Biochemist: What is the target, and how does the starting design sit on it?

The target is the organic hydroperoxide resistance transcriptional regulator from Rhodobacterales: MTGPTVTEEVKLGPMADSLGFLLRLSQLESFRDFYTGMEDLGMRPGEFSVLMLIGENPGIRQGVLARKLMIKRAHMTKMVQAMEADGLVTRTVPPEDKRSIELRLSEQGAARLAHMRGPFEEHESRNLSRLSDAELDTLKRLLKTYLDVRE

The starting design is a 79-residue minibinder: HNYFDEKISNLEDLLSDLFDVMFMSGSRKEQIEITEQFIDHAEKLIKKATPGQLEYYKLMLAVFIRYLRQLQEAEAAKQ

Computed backbone of the complex, before any changes:
Amino acid sequence: MTGPTVTEEVKLGPMADSLGFLLRLSQLESFRDFYTGMEDLGMRPGEFSVLMLIGENPGIRQGVLARKLMIKRAHMTKMVQAMEADGLVTRTVPPEDKRSIELRLSEQGAARLAHMRGPFEEHESRNLSRLSDAELDTLKRLLKTYLDVRE
Amino acid sequence: HNYFDEKISNLEDLLSDLFDVMFMSGSRKEQIEITEQFIDHAEKLIKKATPGQLEYYKLMLAVFIRYLRQLQEAEAAKQ
């Protein structure tokens, strides 16, 4: 069951034409849609993103990961510590650079990522928005251009 | 459990932290707790808001009160 949008009973006034404001509200809608579809799996939006990026980039430095996801350093550290405690990620300090922390999936982390991939793809195939499928595809394409995201 | 630094003194910093914390959350129940704490903190900021800030702070508070209600209704329907 979906409720009204976060903006339905609130008049936006001039903010309705602010891209930054619209993106902020869109992110809230995305969080709500994610938990509607994925809650029973215990999947965190951040957990999937972090596990996927580490899996695609074994040895990625924690600071690089935080910058890529636009997450504050302290919050990324907290998230990585939790994943390490759960046995999903290993942290190593390379002997040649003791100030860096390199991240790799553990065997359990790789297995968890593999388990989550099917349900995530199923969730992403659903269109829970008010947009047509064609409009949603257009929005994603425009956001990739906006963010300079390459394939 | 405290999700936000009590020393945050403006809404944009609070919103920045909110979205990081939501990205890291694991459940709708956690999202409810996070949003409740955000609202409580935002209400304190409104009491100290300048006249120039006040309209925007009230708008954002109203948005998140609506969001909290939606989360609570979805959680109740699940049970």

Structural biologist: Every structure and outcome here is a model's prediction, not a laboratory measurement. The binder's first helix lies against target Arg24, Leu28, Phe31 and residues around Ile71 and His75. Its second meets target Tyr35 and Glu39, and its third runs along the target's N-terminal stretch, Phe21 and Leu25.

Biochemist: Is binding enhanced by p.Phe19Thr in the binder's first helix?

Structural biologist: No, predicted binding is diminished, so the starting design remains the parent. Phe19 rests against target Arg24, Gln27, Leu28 and Phe31, whereas threonine only grazes Arg24 and Gln27. It is probably too small to cover this largely hydrophobic patch.

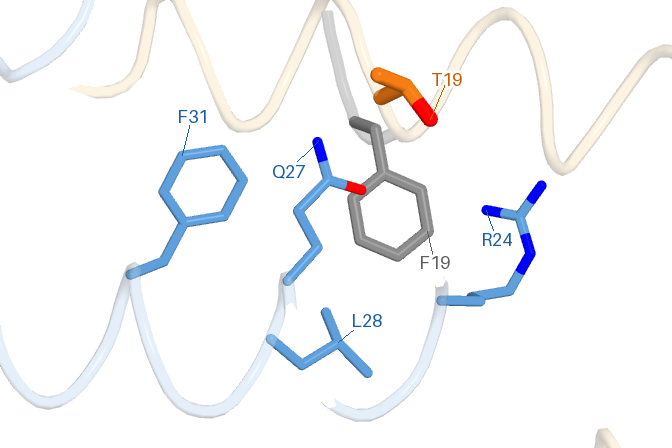
p.Phe19Thr beside target Arg24, Gln27, Leu28 and Phe31, with the old side chain gray, the new one orange and target residues blue. Only one of the repeated predictions is pictured each time, with dashes for its possible hydrogen bonds; the text follows the consensus of the predictions, so the two can differ.

Biochemist: Would p.Gln70Leu, in the third helix, compromise the binder's hold?

Structural biologist: Unlikely; the hold would probably tighten, and this becomes the parent. Glutamine hydrogen-bonds to target Arg32 and the backbone of Pro4 and Thr5, and touches Val6. Leucine gives up those bonds but nestles against the same residues, suggesting that nonpolar packing is worth more here.

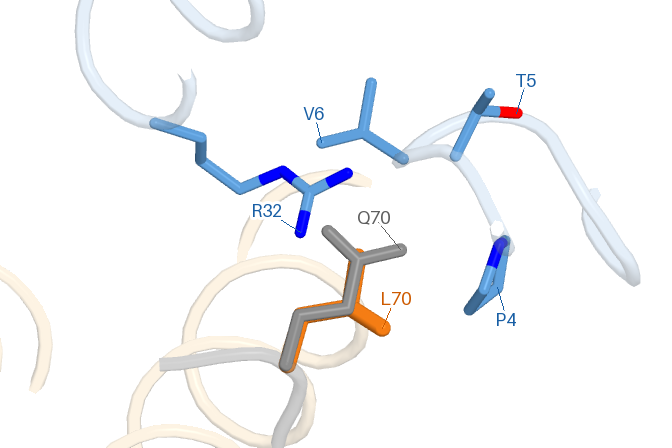
p.Gln70Leu with target Pro4, Thr5, Val6 and Arg32.

Biochemist: What's the likely effect of p.Gly26Arg, in the loop after the first helix?

Structural biologist: Likely a large loss in binding, so it is dropped. Glycine only brushes target Tyr35 and Arg44. Arginine forms a salt bridge with target Asp86 but presses against the similarly charged Arg44. Repulsion, or losing glycine's backbone freedom, may be responsible.

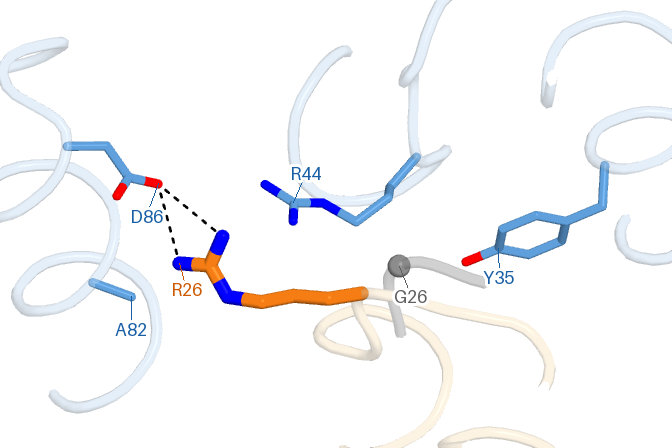
p.Gly26Arg with target Tyr35, Arg44 and Asp86.

Biochemist: How does p.Glu75Asn, late in the third helix, affect binding strength?

Structural biologist: Predicted strength is unaffected, and the parent stays. Glu75 sits near target Glu39, while asparagine makes no lasting contact. That pairing of negative charges apparently costs little.

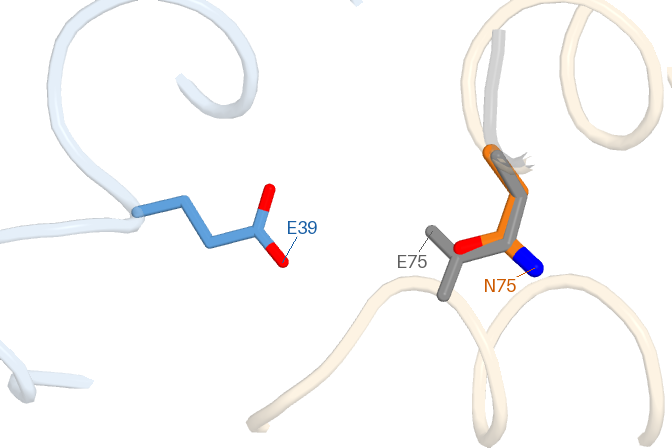
p.Glu75Asn with target Glu39.

Biochemist: Could p.Gln31Val + p.Val63Ile + p.Lys78Asp cost the binder some grip?

Structural biologist: No, the modelled grip tightens, and all three are carried forward. In the second helix, Val31 leans on target Tyr35 as glutamine did. In the third, Ile63 adds target Val10 to valine's contacts with Val6 and Leu25, while Asp78 replaces a salt bridge to target Glu39 with a like charge. Better packing may outweigh that, but no single mutation can take the credit.

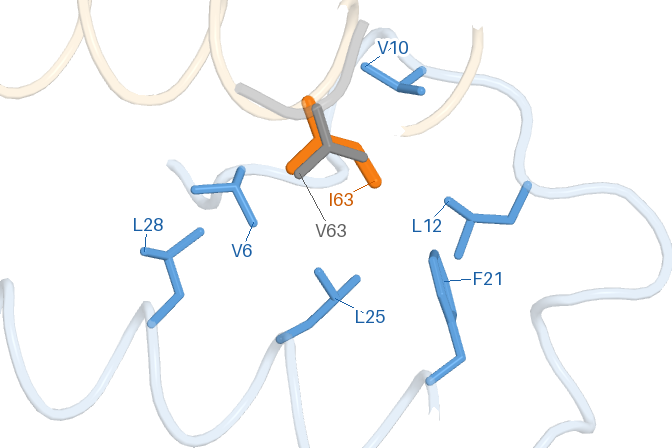
p.Val63Ile with target Val6, Val10, Leu25 and their neighbors.

Biochemist: Does p.Met60Asn + p.Ala74Asp, both in the third helix, enhance binding?

Structural biologist: Yes, predicted binding is enhanced, giving a new parent. Met60 lies against target Phe21, whereas asparagine only skims Phe21 and Arg24. Ala74 has no steady partner, but aspartate forms a salt bridge with target Arg32. The charge pair is a plausible cause, though the mutations are not separated.

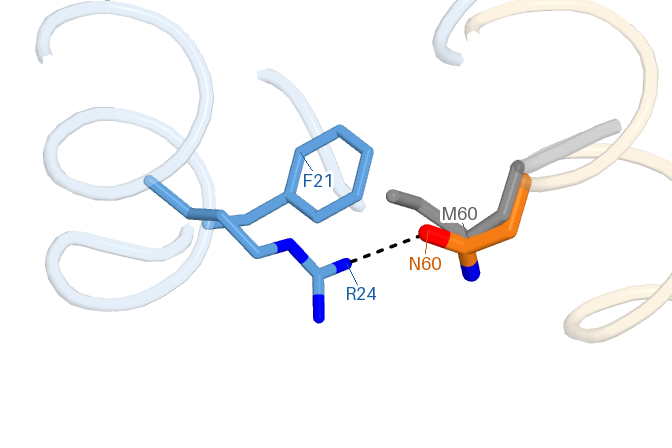
p.Met60Asn with target Phe21 and Arg24.

Biochemist: Would p.Tyr67Arg + p.Asp74Pro + p.Glu75Lys, along the same helix, weaken the hold?

Structural biologist: Yes, probably severely, so the parent stands. Tyr67 contacts target Val6, Leu28 and Arg32 and hydrogen-bonds to the Leu28 backbone; arginine touches only Leu25 and Leu28. Pro74 loses the Arg32 salt bridge and may distort the helix. Lys75 lies against target Arg32 rather than near Glu39. The whole binder shifts, and the blame cannot be divided.

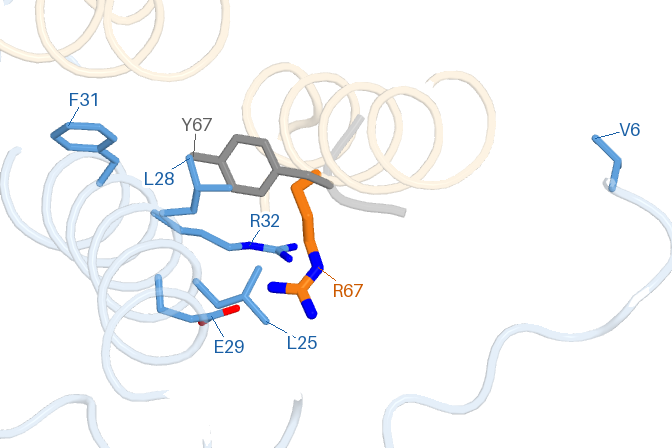
p.Tyr67Arg with target Val6, Leu25, Leu28 and Arg32.

Biochemist: What should we expect from p.Ala62Lys, in the middle of that helix?

Structural biologist: Likely no real change, and it is not kept. Both side chains touch target Val10, and lysine's charge finds no partner. Salt bridges from binder Arg28 to target Glu39 and binder Arg66 to target Glu9 disappear without evident cost.

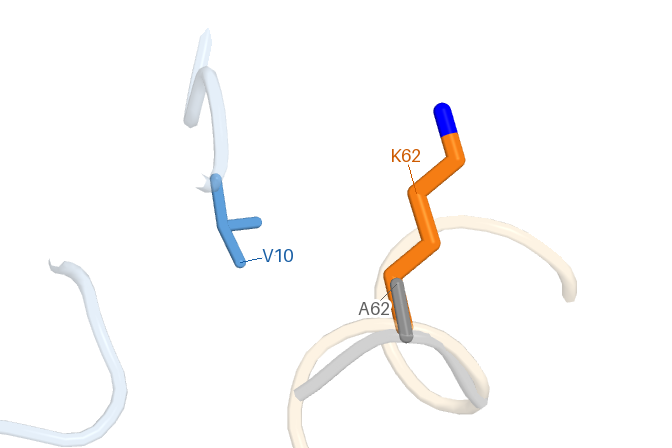
p.Ala62Lys with target Val10.

Biochemist: What is the impact of p.Leu71Phe + p.Asp74Leu, farther along, on binding strength?

Structural biologist: Predicted strength decreases sharply, and we keep the parent. Leu71 scarcely reaches target Arg32, while phenylalanine settles against Arg32 and Tyr35. Leu74, however, cannot form aspartate's salt bridge to Arg32, and binder Phe19, Met22 and Ile63 lose hydrophobic contacts. The missing charge, the bulky ring or both could be responsible.

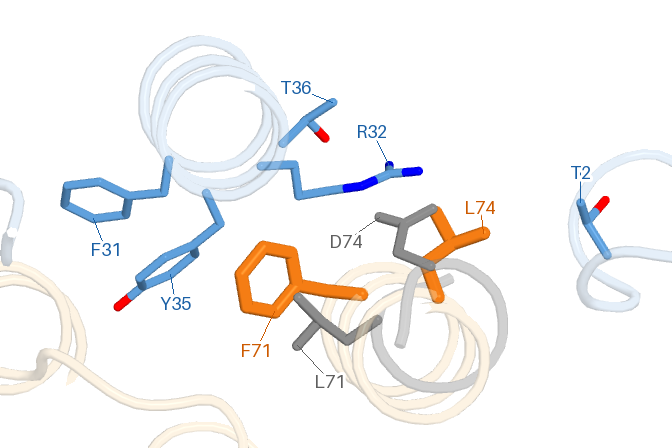
p.Leu71Phe + p.Asp74Leu with target Arg32, Tyr35 and their neighbors.

Biochemist: Could p.Phe23Arg + p.Phe64Val + p.Glu75Leu loosen the grip?

Structural biologist: Yes, the modelled grip loosens greatly, so none is retained. Phe23, in the first helix, sits among target Gly46, Leu69, Ile71 and Met79. Arginine keeps the backbone bond to Gly46, touches Phe31 and Ile71, and bonds to the Leu69 backbone, but loses Met79. Val64 still meets target Leu28, and Leu75 trades Glu39's proximity for a glancing touch on target Tyr35. I suspect the charge in a greasy pocket, though it is not tested alone.

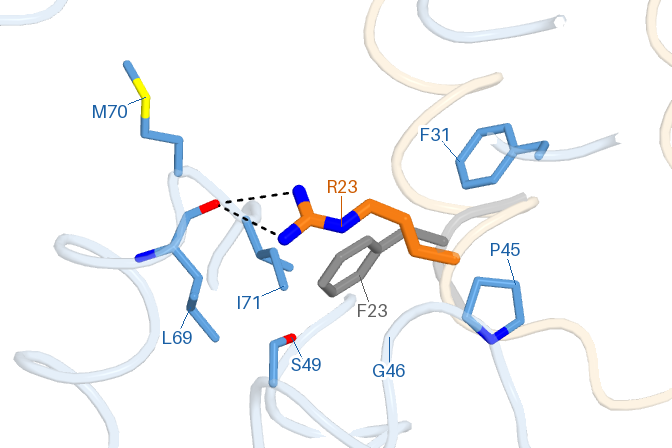
p.Phe23Arg with target Phe31, Gly46, Leu69 and Ile71.

Biochemist: Is binding enhanced by p.Leu59Glu + p.Leu70Tyr in the third helix?

Structural biologist: No, predicted binding is much diminished, and the parent remains. Leu59 covers target Leu12, Met15 and Phe21; glutamate leaves them and only grazes Lys11. Tyr70 keeps target Arg32 but loses leucine's contacts with Pro4, Thr5 and Val6. Either loss of packing could matter.

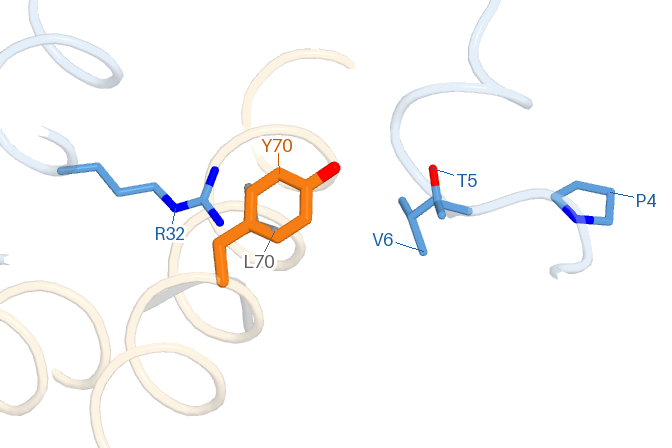
p.Leu70Tyr with target Pro4, Thr5, Val6 and Arg32.

Biochemist: Would p.Leu59Phe + p.Phe64Leu + p.Leu71Gln, on that same helix, compromise the hold?

Structural biologist: Yes, it would likely weaken, so they are discarded. Phe59 keeps leucine's partners and adds target Val10, and Gln71 makes fuller contact with target Arg32. Leu64 nearly loses target Leu28, which phenylalanine rests on. That may be the cost, but the contacts do not settle it.

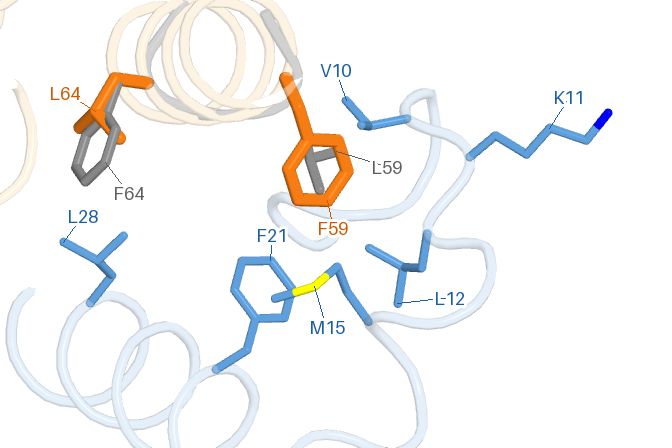
p.Leu59Phe + p.Phe64Leu with target Val10, Leu12, Met15, Phe21 and Leu28.

Biochemist: What's the likely effect of p.Leu71Ile alone?

Structural biologist: Likely no real change, so leucine stays. Isoleucine lies against target Arg32, which leucine only brushes, but extra contact there seems to bring little.

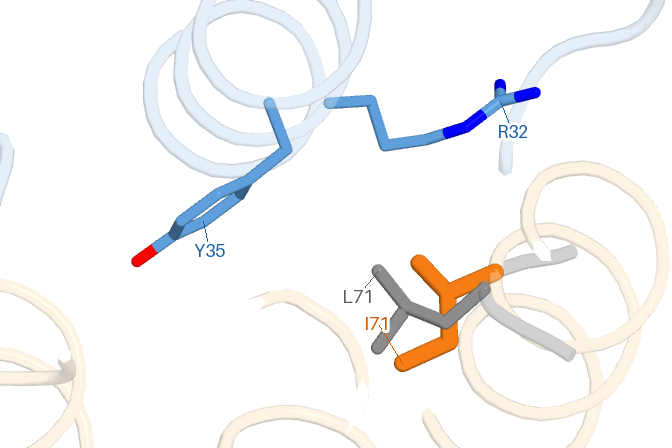
p.Leu71Ile with target Arg32 and Tyr35.

Biochemist: And the impact of p.Leu59Val on binding strength?

Structural biologist: Predicted strength is unaffected, and the parent is unchanged. Valine keeps target Met15 but loses Leu12 and Phe21. Binder Ile63 also leaves target Phe21 while picking up Thr7 and Val10, which may compensate.

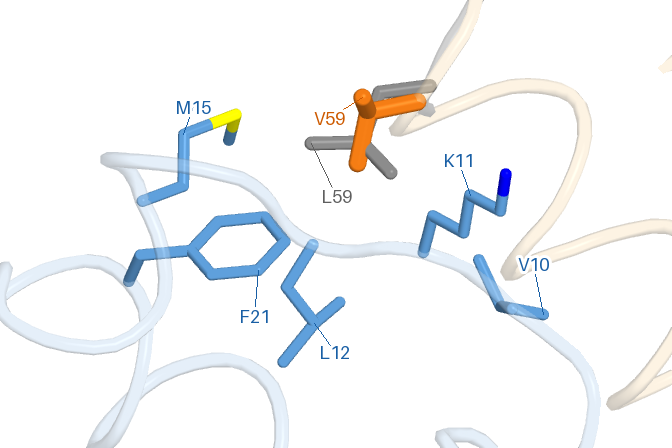
p.Leu59Val with target Val10, Leu12, Met15 and Phe21.

Biochemist: Could p.Asp17Asn + p.Arg66Asn, in the first and third helices, cost some grip?

Structural biologist: No, the modelled grip stays as before, and neither is adopted. Asn17 loses aspartate's salt bridge to target Lys72 and most of its contact with His75, but binder Ser16 and Asp20 pick up Lys72. Asn66 exchanges salt bridges with target Glu8 and Glu9 for hydrogen bonds to the Val6 and Glu8 backbone. These charge pairs appear replaceable.

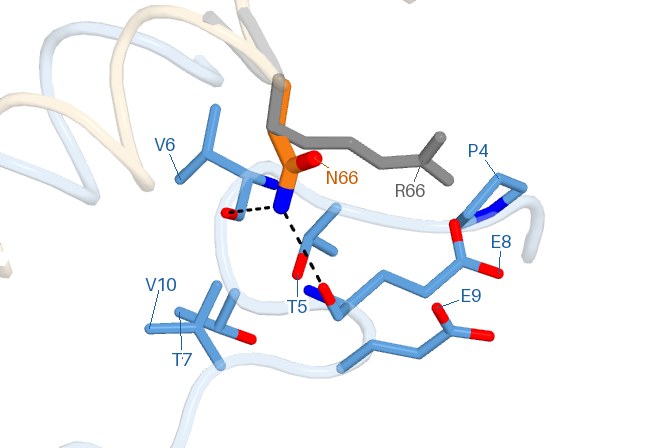
p.Arg66Asn with target Val6, Glu8, Glu9 and their neighbors.

Biochemist: Is binding enhanced by p.Ile63Val, which restores the starting residue?

Structural biologist: No, predicted binding is essentially unaltered, so isoleucine stays. Valine retains target Val6 and Leu25 and loses Phe21. This hints that isoleucine alone does not explain the earlier three-mutation gain.

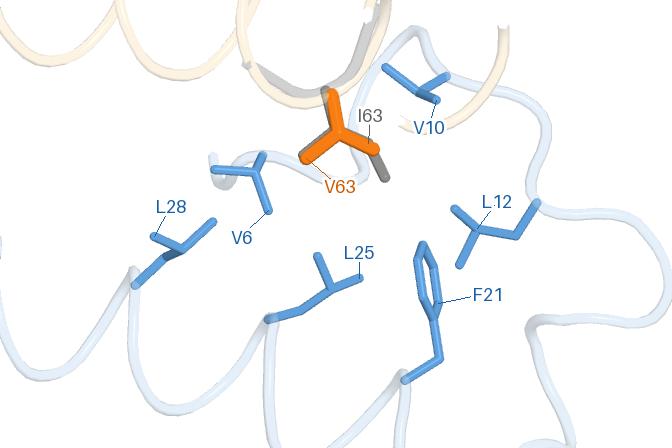
p.Ile63Val with target Val6, Phe21, Leu25 and their neighbors.

Biochemist: Which design comes out best overall?

Structural biologist: The one carrying p.Gln31Val + p.Met60Asn + p.Val63Ile + p.Gln70Leu + p.Ala74Asp + p.Lys78Asp. It is predicted to bind far better than the start, and its interface is modelled with confidence.

Its sequence is: HNYFDEKISNLEDLLSDLFDVMFMSGSRKEVIEITEQFIDHAEKLIKKATPGQLEYYKLNLAIFIRYLRLLQEDEAADQ

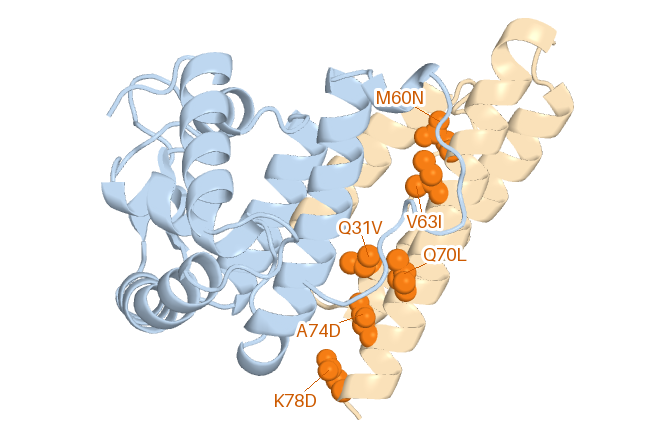
The final complex, with the target pale blue, the binder pale orange and side chains that differ from the start as orange spheres.

Biochemist: So what does this target want from a binder?

Structural biologist: The predictions favor broad hydrophobic coverage. The clearest cases are binder Phe19, over target Leu28 and Phe31, and Leu70, against the target's N-terminal stretch. Evidence from combined mutations also supports keeping binder Phe23, Phe64 and Tyr67 aromatic, and Asp74 opposite target Arg32. Binder positions 59 and 63 suit aliphatic side chains, with valine tolerated at either, while 62, 71 and 75 accept some substitution, as do the charged residues at 17 and 66.

The predictions argue against a small polar residue at binder position 19 and arginine in place of Gly26. Less certainly, they disfavor charges at 23, 59 or 67, tyrosine at 70, and proline or leucine at 74. An added contact or salt bridge is no guarantee of a predicted gain, especially when existing packing is lost.